The target is the antitoxin SocA-like Panacea domain-containing protein from Bacillota.

Target sequence: MKAIEVAKWFINELHPEPLKLQKLLYLAQGFSFAFYDRELFEDNIEAWVHGPVVPIVYHEYSSFKYNPISMNYELNDFSKDDQDVLNYVKDNYAKYDSKFLEEMTHNQEPWLMSRDGLDPDEKSDKTISKSAIASYFTSFINQPEEEAWD

Starting binder, a minibinder: NRHREQMRIFLRTGEVDPMALTFFASSRELTDLFLEVLDGEGPALGLTERQYRRIKREFLRVVAAQ

Predicted structure:
Amino acid sequence: MKAIEVAKWFINELHPEPLKLQKLLYLAQGFSFAFYDRELFEDNIEAWVHGPVVPIVYHEYSSFKYNPISMNYELNDFSKDDQDVLNYVKDNYAKYDSKFLEEMTHNQEPWLMSRDGLDPDEKSDKTISKSAIASYFTSFINQPEEEAWD
Amino acid sequence: NRHREQMRIFLRTGEVDPMALTFFASSRELTDLFLEVLDGEGPALGLTERQYRRIKREFLRVVAAQ
């Protein structure tokens, strides 16, 4: 689907600031690969200085700057699996501030590998490959079940 | 320190999110701070003894894998 439709879902639920929305989109894409072995949205994610960004969505909402995106939308139907991913991201990651989520992404292979050879503050629009995102997020779900840990 | 508040947010869930644990284990400074918050503030943050033991076990496993 289009990333803008996923963004509208998060906006309705959370009214996030623009940069936080980008981290939620990145996480949703990654967990869609991890849980269901498919992309959530077709749009590219780029390795910007402040972490992964979906540029088409960023430019739509950048005028809000650091303020909540105070829009409300009529949504298209999401599949049950897509809703499970979106709710998982909302319930587990939306509680953190945007800067913390940025720092997390700065420690992950998808962003790091796409930034290889760049200075930490060097601007870049390199695409983070979907295979890198899928590989990284899938590594977190190949662990034993919870009862096996206890 | 701003990491301390994010660690409190994590610990209030009582859950074991490996992505957050991996970040908290990403440096010695973060590792030491996480253990300080977990051991010193766990009960005040609402952790049961079972949640505390599970979180600490998983965190130390992630640290050892670094």

The complexes described here are model-generated, and the effects on binding are predictions made by scoring those modelled interfaces, not measurements.

## Phe23Trp + Ser26Ala

Under Phe23Trp + Ser26Ala, the interface with the target is predicted to become weaker than that of the baseline, the best design so far, which here is the starting binder. Both positions lie on the binder's helix 2. Phe23 rests against the target's Phe100, Glu103, Met104 and Asn107, and Trp23 reaches the same residues. Position 26 only grazes the target's Asn107, with either side chain. The contacts therefore don't explain the loss. One possibility is that the larger Trp fits this site less comfortably than Phe. The baseline stays as it was.

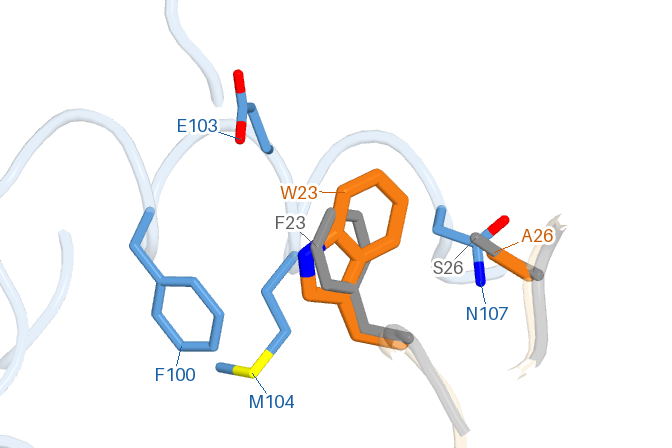
Phe23Trp + Ser26Ala beside the target's Phe100, Glu103, Met104 and Asn107, with the old side chains in gray, the new ones in orange and the target's residues in blue. Throughout, dashed lines are the polar contacts of just the one model drawn; the text goes by what most predictions agree on, which may be fewer bonds.

## Glu58Lys + Arg61Lys

In silico, the affinity of the Glu58Lys + Arg61Lys mutant is on par with the baseline's. Both residues sit on the binder's helix 4, and neither Glu58 nor Arg61 holds a steady contact with the target. In the mutant, Lys58 forms a salt bridge with the target's Glu145, and Lys61 forms one with its Glu146. Positive side chains suit this acidic stretch, yet the new pairs bring no predicted gain, perhaps because charged groups must give up water to meet. The mutations are not carried forward.

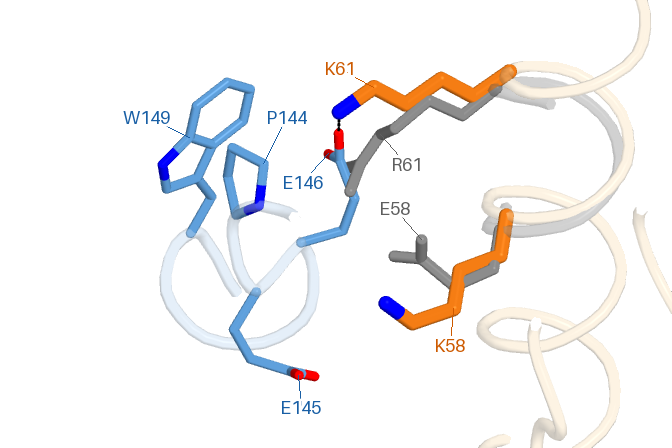
Glu58Lys + Arg61Lys beside the target's Pro144, Glu145, Glu146 and Trp149.

## Met19Pro + Ala20Leu

The predicted effect of Met19Pro + Ala20Leu on binding, judged against the baseline, is a large improvement. Both positions are on helix 2. Met19 spreads over the target's Phe31, Tyr93, Met104, Phe137 and Phe140, whereas Pro19 keeps only Phe140. Ala20 makes slight contact with the target's Tyr96 and Met104, while Leu20 lies firmly against Tyr93, Tyr96, Phe100 and Met104. The larger nonpolar side chain at position 20 probably suits this greasy, aromatic surface better than Ala, but the pair is tested together, so the gain can't be assigned to either mutation. Both are carried forward, and this mutant becomes the baseline.

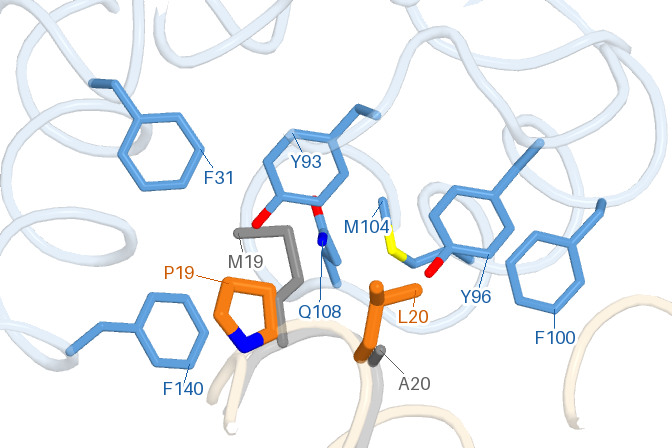
Met19Pro + Ala20Leu beside the target's Phe31, Tyr93, Tyr96, Phe100, Met104, Gln108 and Phe140.

## Asp17Thr + Glu58Asn

Under Asp17Thr + Glu58Asn, the interface with the target is predicted to become much weaker. Asp17, in the loop before helix 2, hydrogen-bonds to the target's Tyr93 and also rests against it. Glu58, on helix 4, makes only slight contact with the target's Glu146. The model can't place the mutant reliably, so its new contacts can't be read. Thr17 is smaller than Asp and has no charge, so it may be a poorer partner for Tyr93, though the two mutations are not separated. The baseline is unchanged.

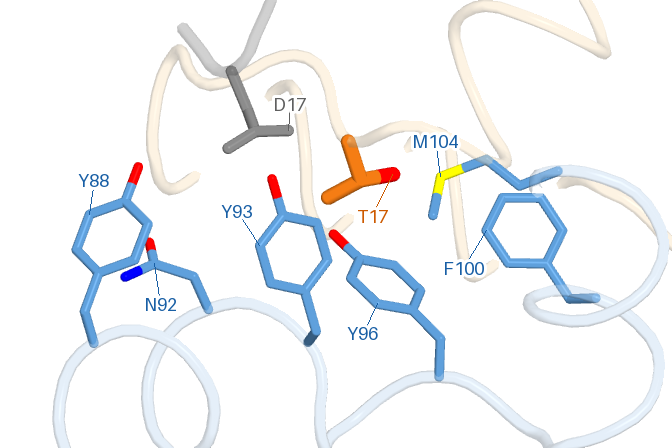
Asp17Thr, laid onto the earlier design's pose, beside the target's Tyr88, Asn92, Tyr93, Tyr96, Phe100 and Met104.

## Pro18Leu + Phe24Met

In silico, the affinity of the Pro18Leu + Phe24Met mutant improves over the baseline's. Pro18, at the start of helix 2, touches the target's Phe140. Leu18 keeps that contact and adds the target's Gln143. Farther along the helix, Phe24 lies against the target's Phe100, while Met24 scarcely meets it. Elsewhere, the binder's His3 gains contact with Phe100, and its Gln6 with the target's Asp97. Leu18 offers more nonpolar surface to Phe140, which may help, but the mutations share the credit. Both are carried forward into the new baseline.

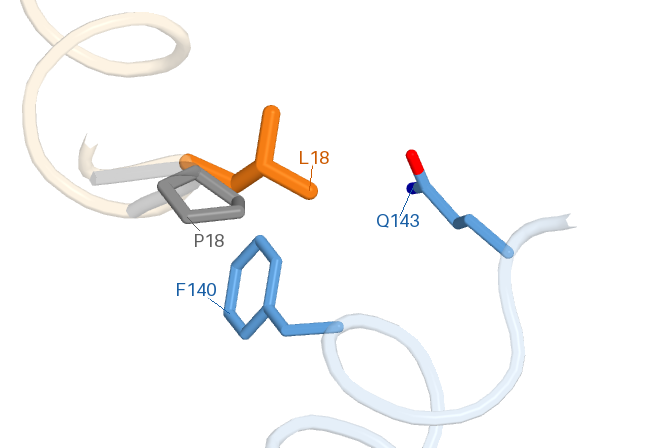
Pro18Leu beside the target's Phe140 and Gln143.

## Ile9Met + Arg61Leu

The predicted effect of Ile9Met + Arg61Leu on binding, judged against the baseline, is a reduction. Ile9, on helix 1, rests against the target's Lys95 and Tyr96, and Met9 keeps only Lys95. On helix 4, Arg61 loses its slight contact with the target's Glu146 when it becomes Leu. The binder's Thr13 also loses Lys95, while its Arg50 gains contact with the target's Asp150. The loss of nonpolar contact with Tyr96 is a plausible cause, but Arg61Leu also removes a positive charge near an acidic residue. Neither mutation is kept.

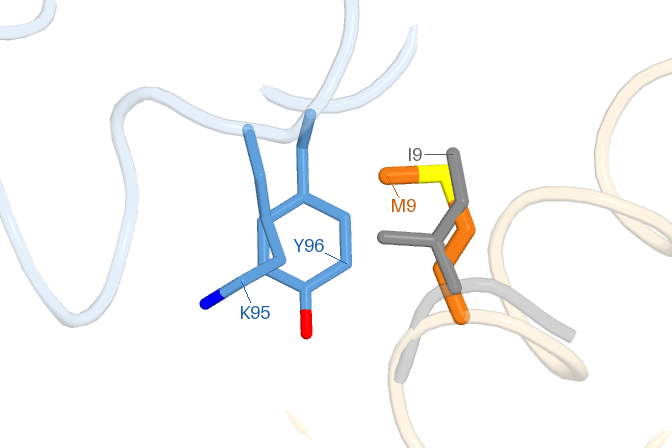
Ile9Met beside the target's Lys95 and Tyr96.

## Ile9Leu + Phe23Asn

Under Ile9Leu + Phe23Asn, the interface with the target is predicted to become much weaker. Leu9 keeps the target's Tyr96 but loses Lys95, which the binder's Thr13 loses as well. On helix 2, Phe23 touches the target's Phe100, Glu103, Met104 and Asn107. Asn23 stays against Met104 and hydrogen-bonds to Asn107, and the binder's Ser26 gains a hydrogen bond to Asn107 too. Those polar gains don't make up for what is lost. Asn is smaller and more polar than Phe, so it probably suits Phe100 and Met104 less well. The baseline stands.

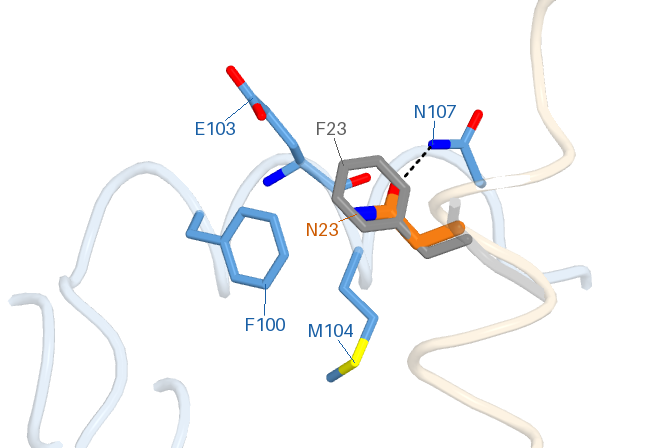
Phe23Asn beside the target's Phe100, Glu103, Met104 and Asn107.

## Leu18Tyr + Phe23Arg

In silico, the affinity of the Leu18Tyr + Phe23Arg mutant declines sharply relative to the baseline's. Before the change, Leu18 lies against the target's Phe140 and Gln143, and Phe23 against its Phe100, Glu103, Met104 and Asn107. Afterward, the modelled placement is too uncertain to read contacts from. Arg23 could in principle attract the negative Glu103, but its charge is a likely mismatch for Phe100 and Met104. Whether Tyr18 adds to the harm is unknown. Neither mutation is carried forward.

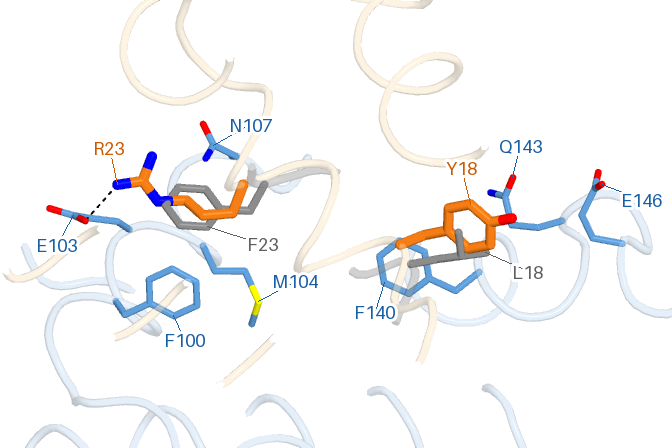
Leu18Tyr + Phe23Arg beside the target's Phe100, Glu103, Met104, Asn107, Phe140, Gln143 and Glu146.

## Phe23Asp + Met24Gln

The predicted effect of Phe23Asp + Met24Gln on binding, judged against the baseline, is a large reduction. These neighbors on helix 2 contribute unequally: Phe23 meets the target's Phe100, Glu103, Met104 and Asn107, while Met24 only brushes Phe100. The mutant has no dependable modelled placement, so what replaces those contacts is unknown. Asp23 would put a negative charge where the baseline has a nonpolar ring, close to the target's own negative Glu103, which is probably unfavorable. Gln24 may also matter. The baseline doesn't change.

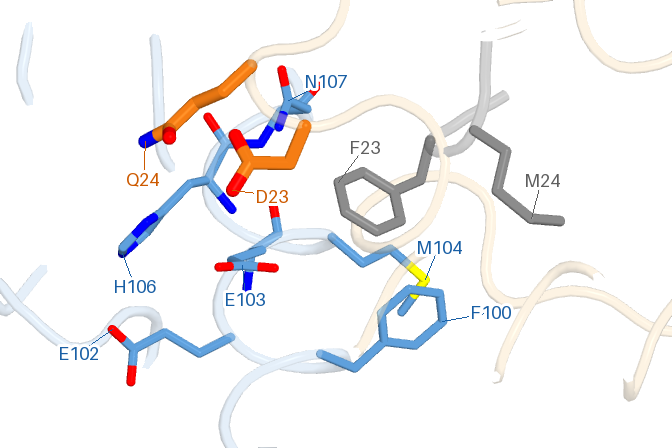
Phe23Asp + Met24Gln, laid onto the earlier design's pose, beside the target's Phe100, Glu102, Glu103, Met104, His106 and Asn107.

## Gln6Thr + Ile9Tyr

Under Gln6Thr + Ile9Tyr, the interface with the target is predicted to become much weaker. Both residues are on helix 1. The side chain of Gln6 hydrogen-bonds to the backbone of the target's Asp97 and touches Asp97 and Phe100. Ile9 rests against the target's Lys95 and Tyr96. In the mutant, neither new side chain can be located with confidence. Thr6 is shorter than Gln and may not reach as far, while Tyr9 is much bulkier than Ile. Either could be responsible, and neither is retained.

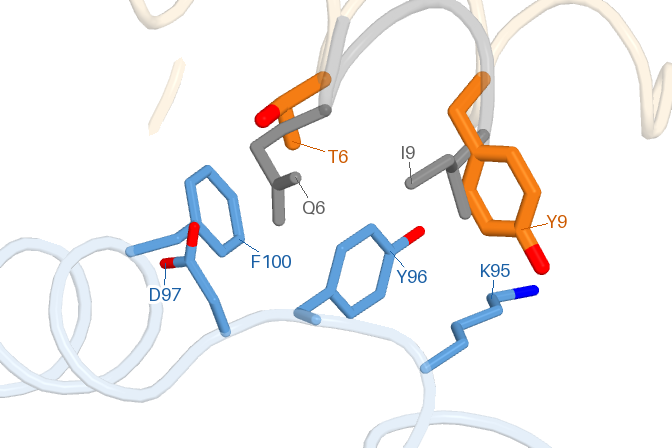
Gln6Thr + Ile9Tyr beside the target's Lys95, Tyr96, Asp97 and Phe100.

## Gln6Phe + Met24Phe

In silico, the affinity of the Gln6Phe + Met24Phe mutant falls far below the baseline's. Phe6 touches the target's Tyr96, Asp97 and Phe100, but the hydrogen bond from Gln6 to the backbone of Asp97 is gone. Phe24, the starting binder's residue, regains firm contact with Phe100. Elsewhere on helix 1, the binder's His3 loses Phe100, its Phe10 loses Tyr96 and its Thr13 loses Lys95. Phe can't replace the polar side chain of Gln, which may be part of the problem, though the mutations aren't separated. The baseline remains in place.

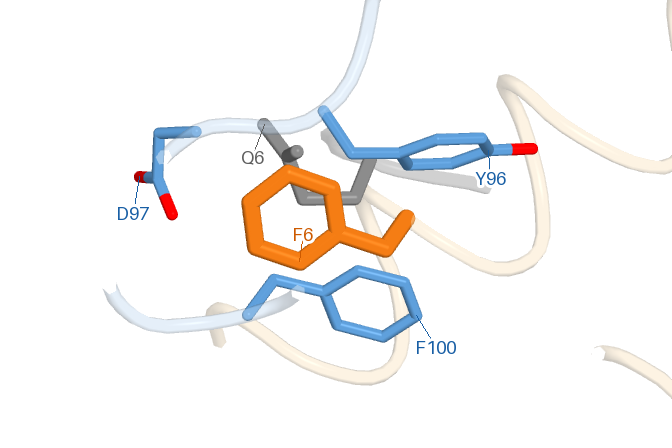
Gln6Phe beside the target's Tyr96, Asp97 and Phe100.

## Phe10Met + Phe23Ile

The predicted effect of Phe10Met + Phe23Ile on binding, judged against the baseline, is a large reduction. Phe10, on helix 1, lies against the target's Tyr96. Phe23, on helix 2, covers the target's Phe100, Glu103, Met104 and Asn107. Both replacements are nonpolar, yet the model no longer settles on a trustworthy placement. Greasiness alone seems not to be enough here; each mutation also removes an aromatic ring, and that may be what hurts. Which ring matters more can't be told from this pair. Neither mutation is carried forward.

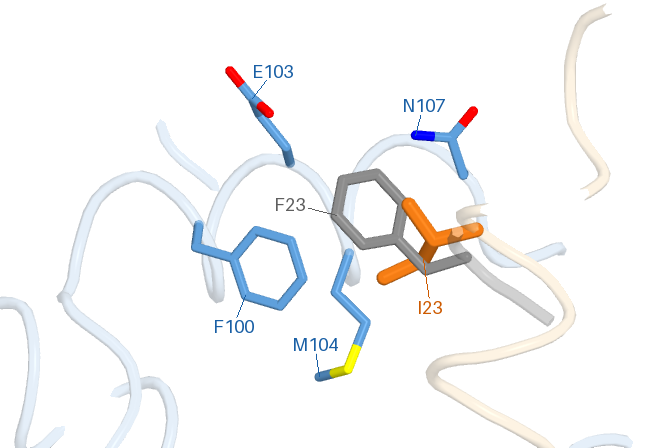
Phe23Ile beside the target's Phe100, Glu103, Met104 and Asn107.

## Leu18Gln + Arg57Lys

Under Leu18Gln + Arg57Lys, the interface with the target is predicted to become neither stronger nor weaker. At the start of helix 2, Gln18 keeps Leu18's contact with the target's Phe140 but loses the one with Gln143. On helix 4, Arg57 has slight contact with the target's Glu146 and Trp149, and Lys57 has equally slight contact with Glu147 and Ala148. The positive charge at position 57 is preserved, and contact with Phe140 persists, which may be why little changes. The baseline keeps Leu18 and Arg57.

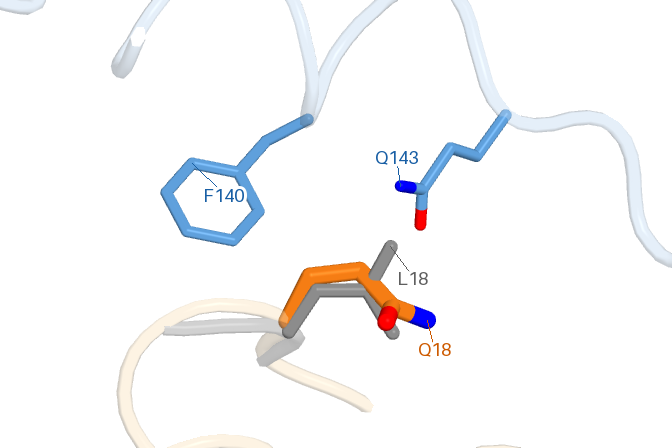
Leu18Gln beside the target's Phe140 and Gln143.

## Leu18Phe + Pro19Met

In silico, the affinity of the Leu18Phe + Pro19Met mutant is about level with the baseline's. Phe18 touches the target's Phe140 and Gln143, just as Leu18 does. Met19, the starting binder's residue, reaches the target's Met104, Phe137 and Phe140, where Pro19 meets only Phe140. Meanwhile the binder's Leu20 gives up its contact with Met104. Met19 may simply be taking over surface that Leu20 had covered, leaving little net change. Neither mutation is adopted.

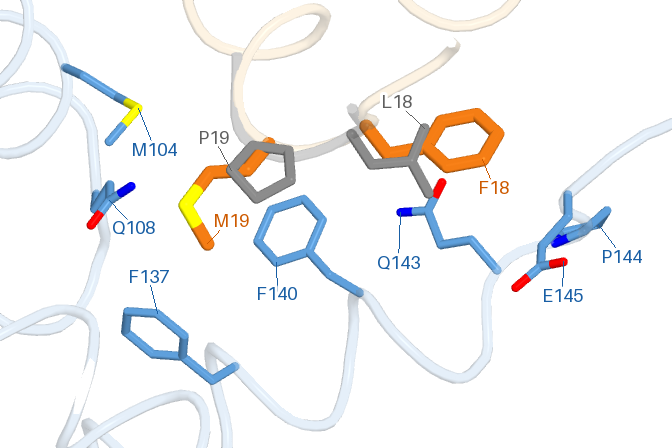
Leu18Phe + Pro19Met beside the target's Met104, Gln108, Phe137, Phe140, Gln143, Pro144 and Glu145.

## Phe10Tyr + Leu20Glu

The predicted effect of Phe10Tyr + Leu20Glu on binding, judged against the baseline, is a large reduction. Phe10 rests against the target's Tyr96, and Leu20 against its Tyr93, Tyr96 and Met104. The mutant's placement is too doubtful to show what becomes of them. Tyr10 keeps an aromatic ring and adds only a hydroxyl, whereas Glu20 puts a negative charge among largely nonpolar surfaces. The second change looks the more disruptive, but that is an inference from chemistry, not an isolated result. The baseline is kept.

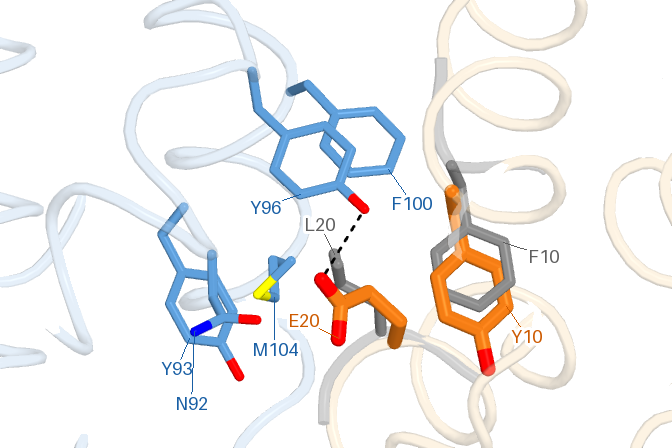
Phe10Tyr + Leu20Glu beside the target's Asn92, Tyr93, Tyr96, Phe100 and Met104.

## Arg2Leu + Phe23His

Under Arg2Leu + Phe23His, the interface with the target is predicted to become much weaker. Near the start of helix 1, Arg2 forms a salt bridge with the target's Asp97 and lies against its Lys99. Leu2 still touches both but can't form the salt bridge. On helix 2, His23 keeps the target's Phe100, Glu103 and Met104, and hydrogen-bonds to Asn107. Much of the contact survives, so the size of the loss isn't fully explained; the missing charge pair and the more polar ring at position 23 are both candidates. Neither mutation goes forward.

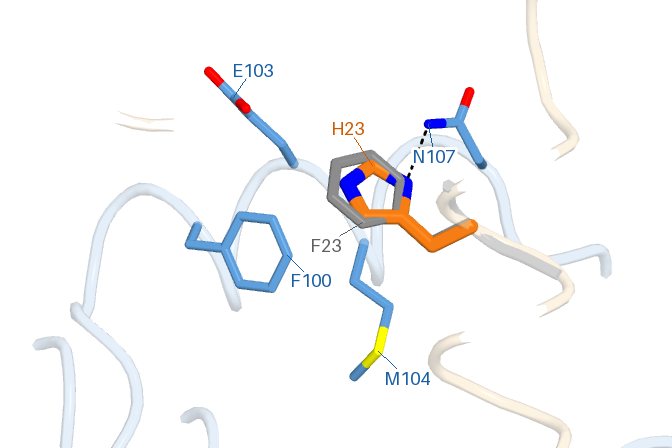
Phe23His beside the target's Phe100, Glu103, Met104 and Asn107.

## Pro19Met + Thr22Ser

In silico, the affinity of the Pro19Met + Thr22Ser mutant matches the baseline's. Met19 again extends from the target's Phe140 to Met104 and Phe137, and the binder's Leu20 again loses Met104. Thr22, one helical turn before Ser26, makes slight contact with Phe140, and Ser22 makes a firmer one. Thr and Ser are both small and carry a hydroxyl, so a modest effect is unsurprising. The gains and the loss appear roughly to balance. The baseline retains Pro19 and Thr22.

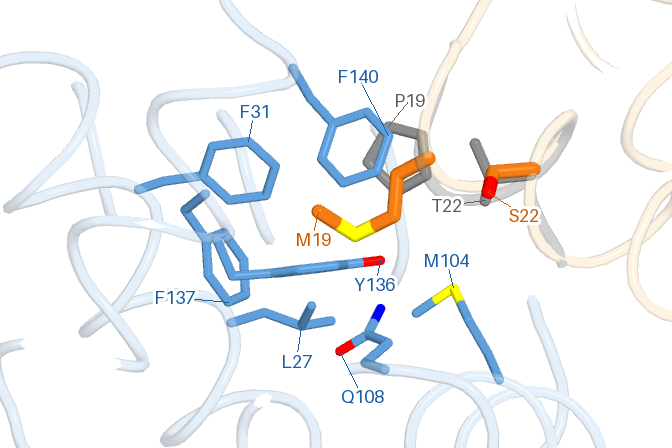
Pro19Met + Thr22Ser beside the target's Leu27, Phe31, Met104, Gln108, Tyr136, Phe137 and Phe140.

## Gln6Phe + Leu18Arg

The predicted effect of Gln6Phe + Leu18Arg on binding, judged against the baseline, is a large reduction. Phe6 again touches the target's Tyr96, Asp97 and Phe100 without the hydrogen bond that Gln6 makes to the backbone of Asp97. The binder's His3 trades Phe100 for Glu103, and its Phe10 loses Tyr96. Arg18 keeps the target's Phe140 and Gln143 and adds a hydrogen bond to Gln143. Since position 18 loses no contact, the likelier source of harm is the loss of the polar Gln6, though Arg18 is not cleared. The baseline stands.

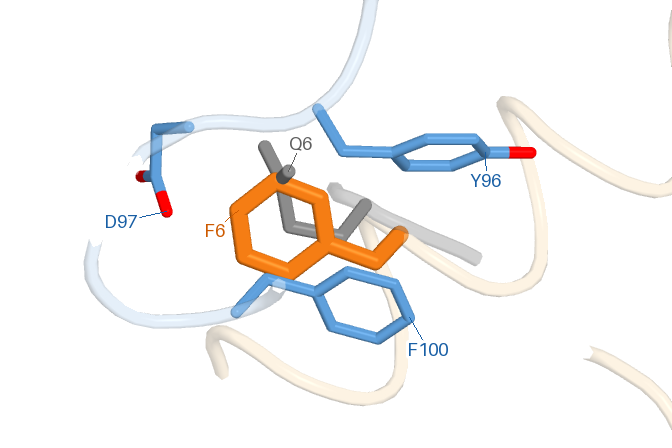
Gln6Phe beside the target's Tyr96, Asp97 and Phe100.

## The final design

The best design overall is the baseline set by Pro18Leu + Phe24Met, which also carries Met19Pro + Ala20Leu. Its binding is predicted to be far stronger than the starting binder's, and its modelled interface is confident.

Final binder: NRHREQMRIFLRTGEVDLPLLTFMASSRELTDLFLEVLDGEGPALGLTERQYRRIKREFLRVVAAQ

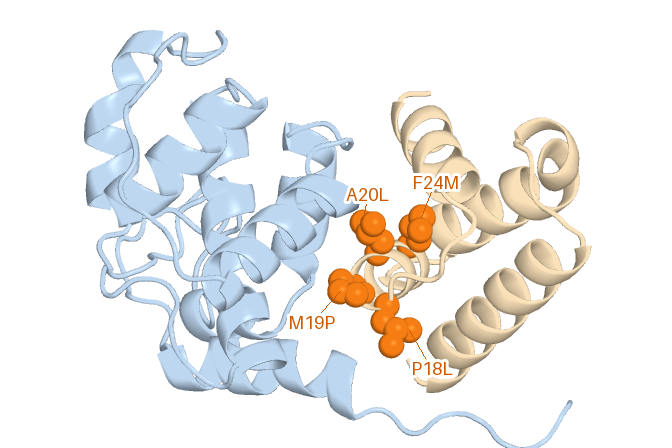
The whole final complex, with the target in pale blue, the binder in pale orange and the side chains that differ from the start as orange spheres.

## What this target wants from a binder

The predictions favor a binder that presents helices 1 and 2 to the target's aromatic surface. Position 23 is the clearest case: it favors Phe, against the target's Phe100, Glu103, Met104 and Asn107. Every replacement tried there, whether larger, smaller, polar or charged, belongs to a mutant predicted to be worse, with the Trp mutant losing least. Each came with a partner mutation, but the pattern is consistent.

Position 20 appears to want a mid-sized nonpolar side chain. Leu arrives with the largest predicted gain, and Glu with a large loss. Position 6 favors Gln, which is polar and long enough to reach the backbone of the target's Asp97; mutants with Thr or Phe there fare far worse. Ile9 and Phe10, beside the target's Tyr96, are also best left alone, although their partner mutations cloud the evidence. Asp17, bonded to Tyr93, and Arg2, paired with Asp97, look worth keeping on similarly shared evidence.

Other positions are more forgiving. At 18, Leu, Gln and Phe appear in mutants of about equal predicted strength, while Tyr and Arg appear only in poor pairs. At 19, returning from Pro to Met makes no clear difference in either pair that tests it, which hints that Leu20 matters more to the early gain. On helix 4, added positive charge near the target's acidic tail forms salt bridges without a predicted benefit.

What to avoid, then, is charge or lost aromatic bulk at position 23, charge at position 20, and trading the hydrogen bond of Gln6 for greasy contact. A new contact is not in itself a gain: several mutants add one and are still predicted to bind less well.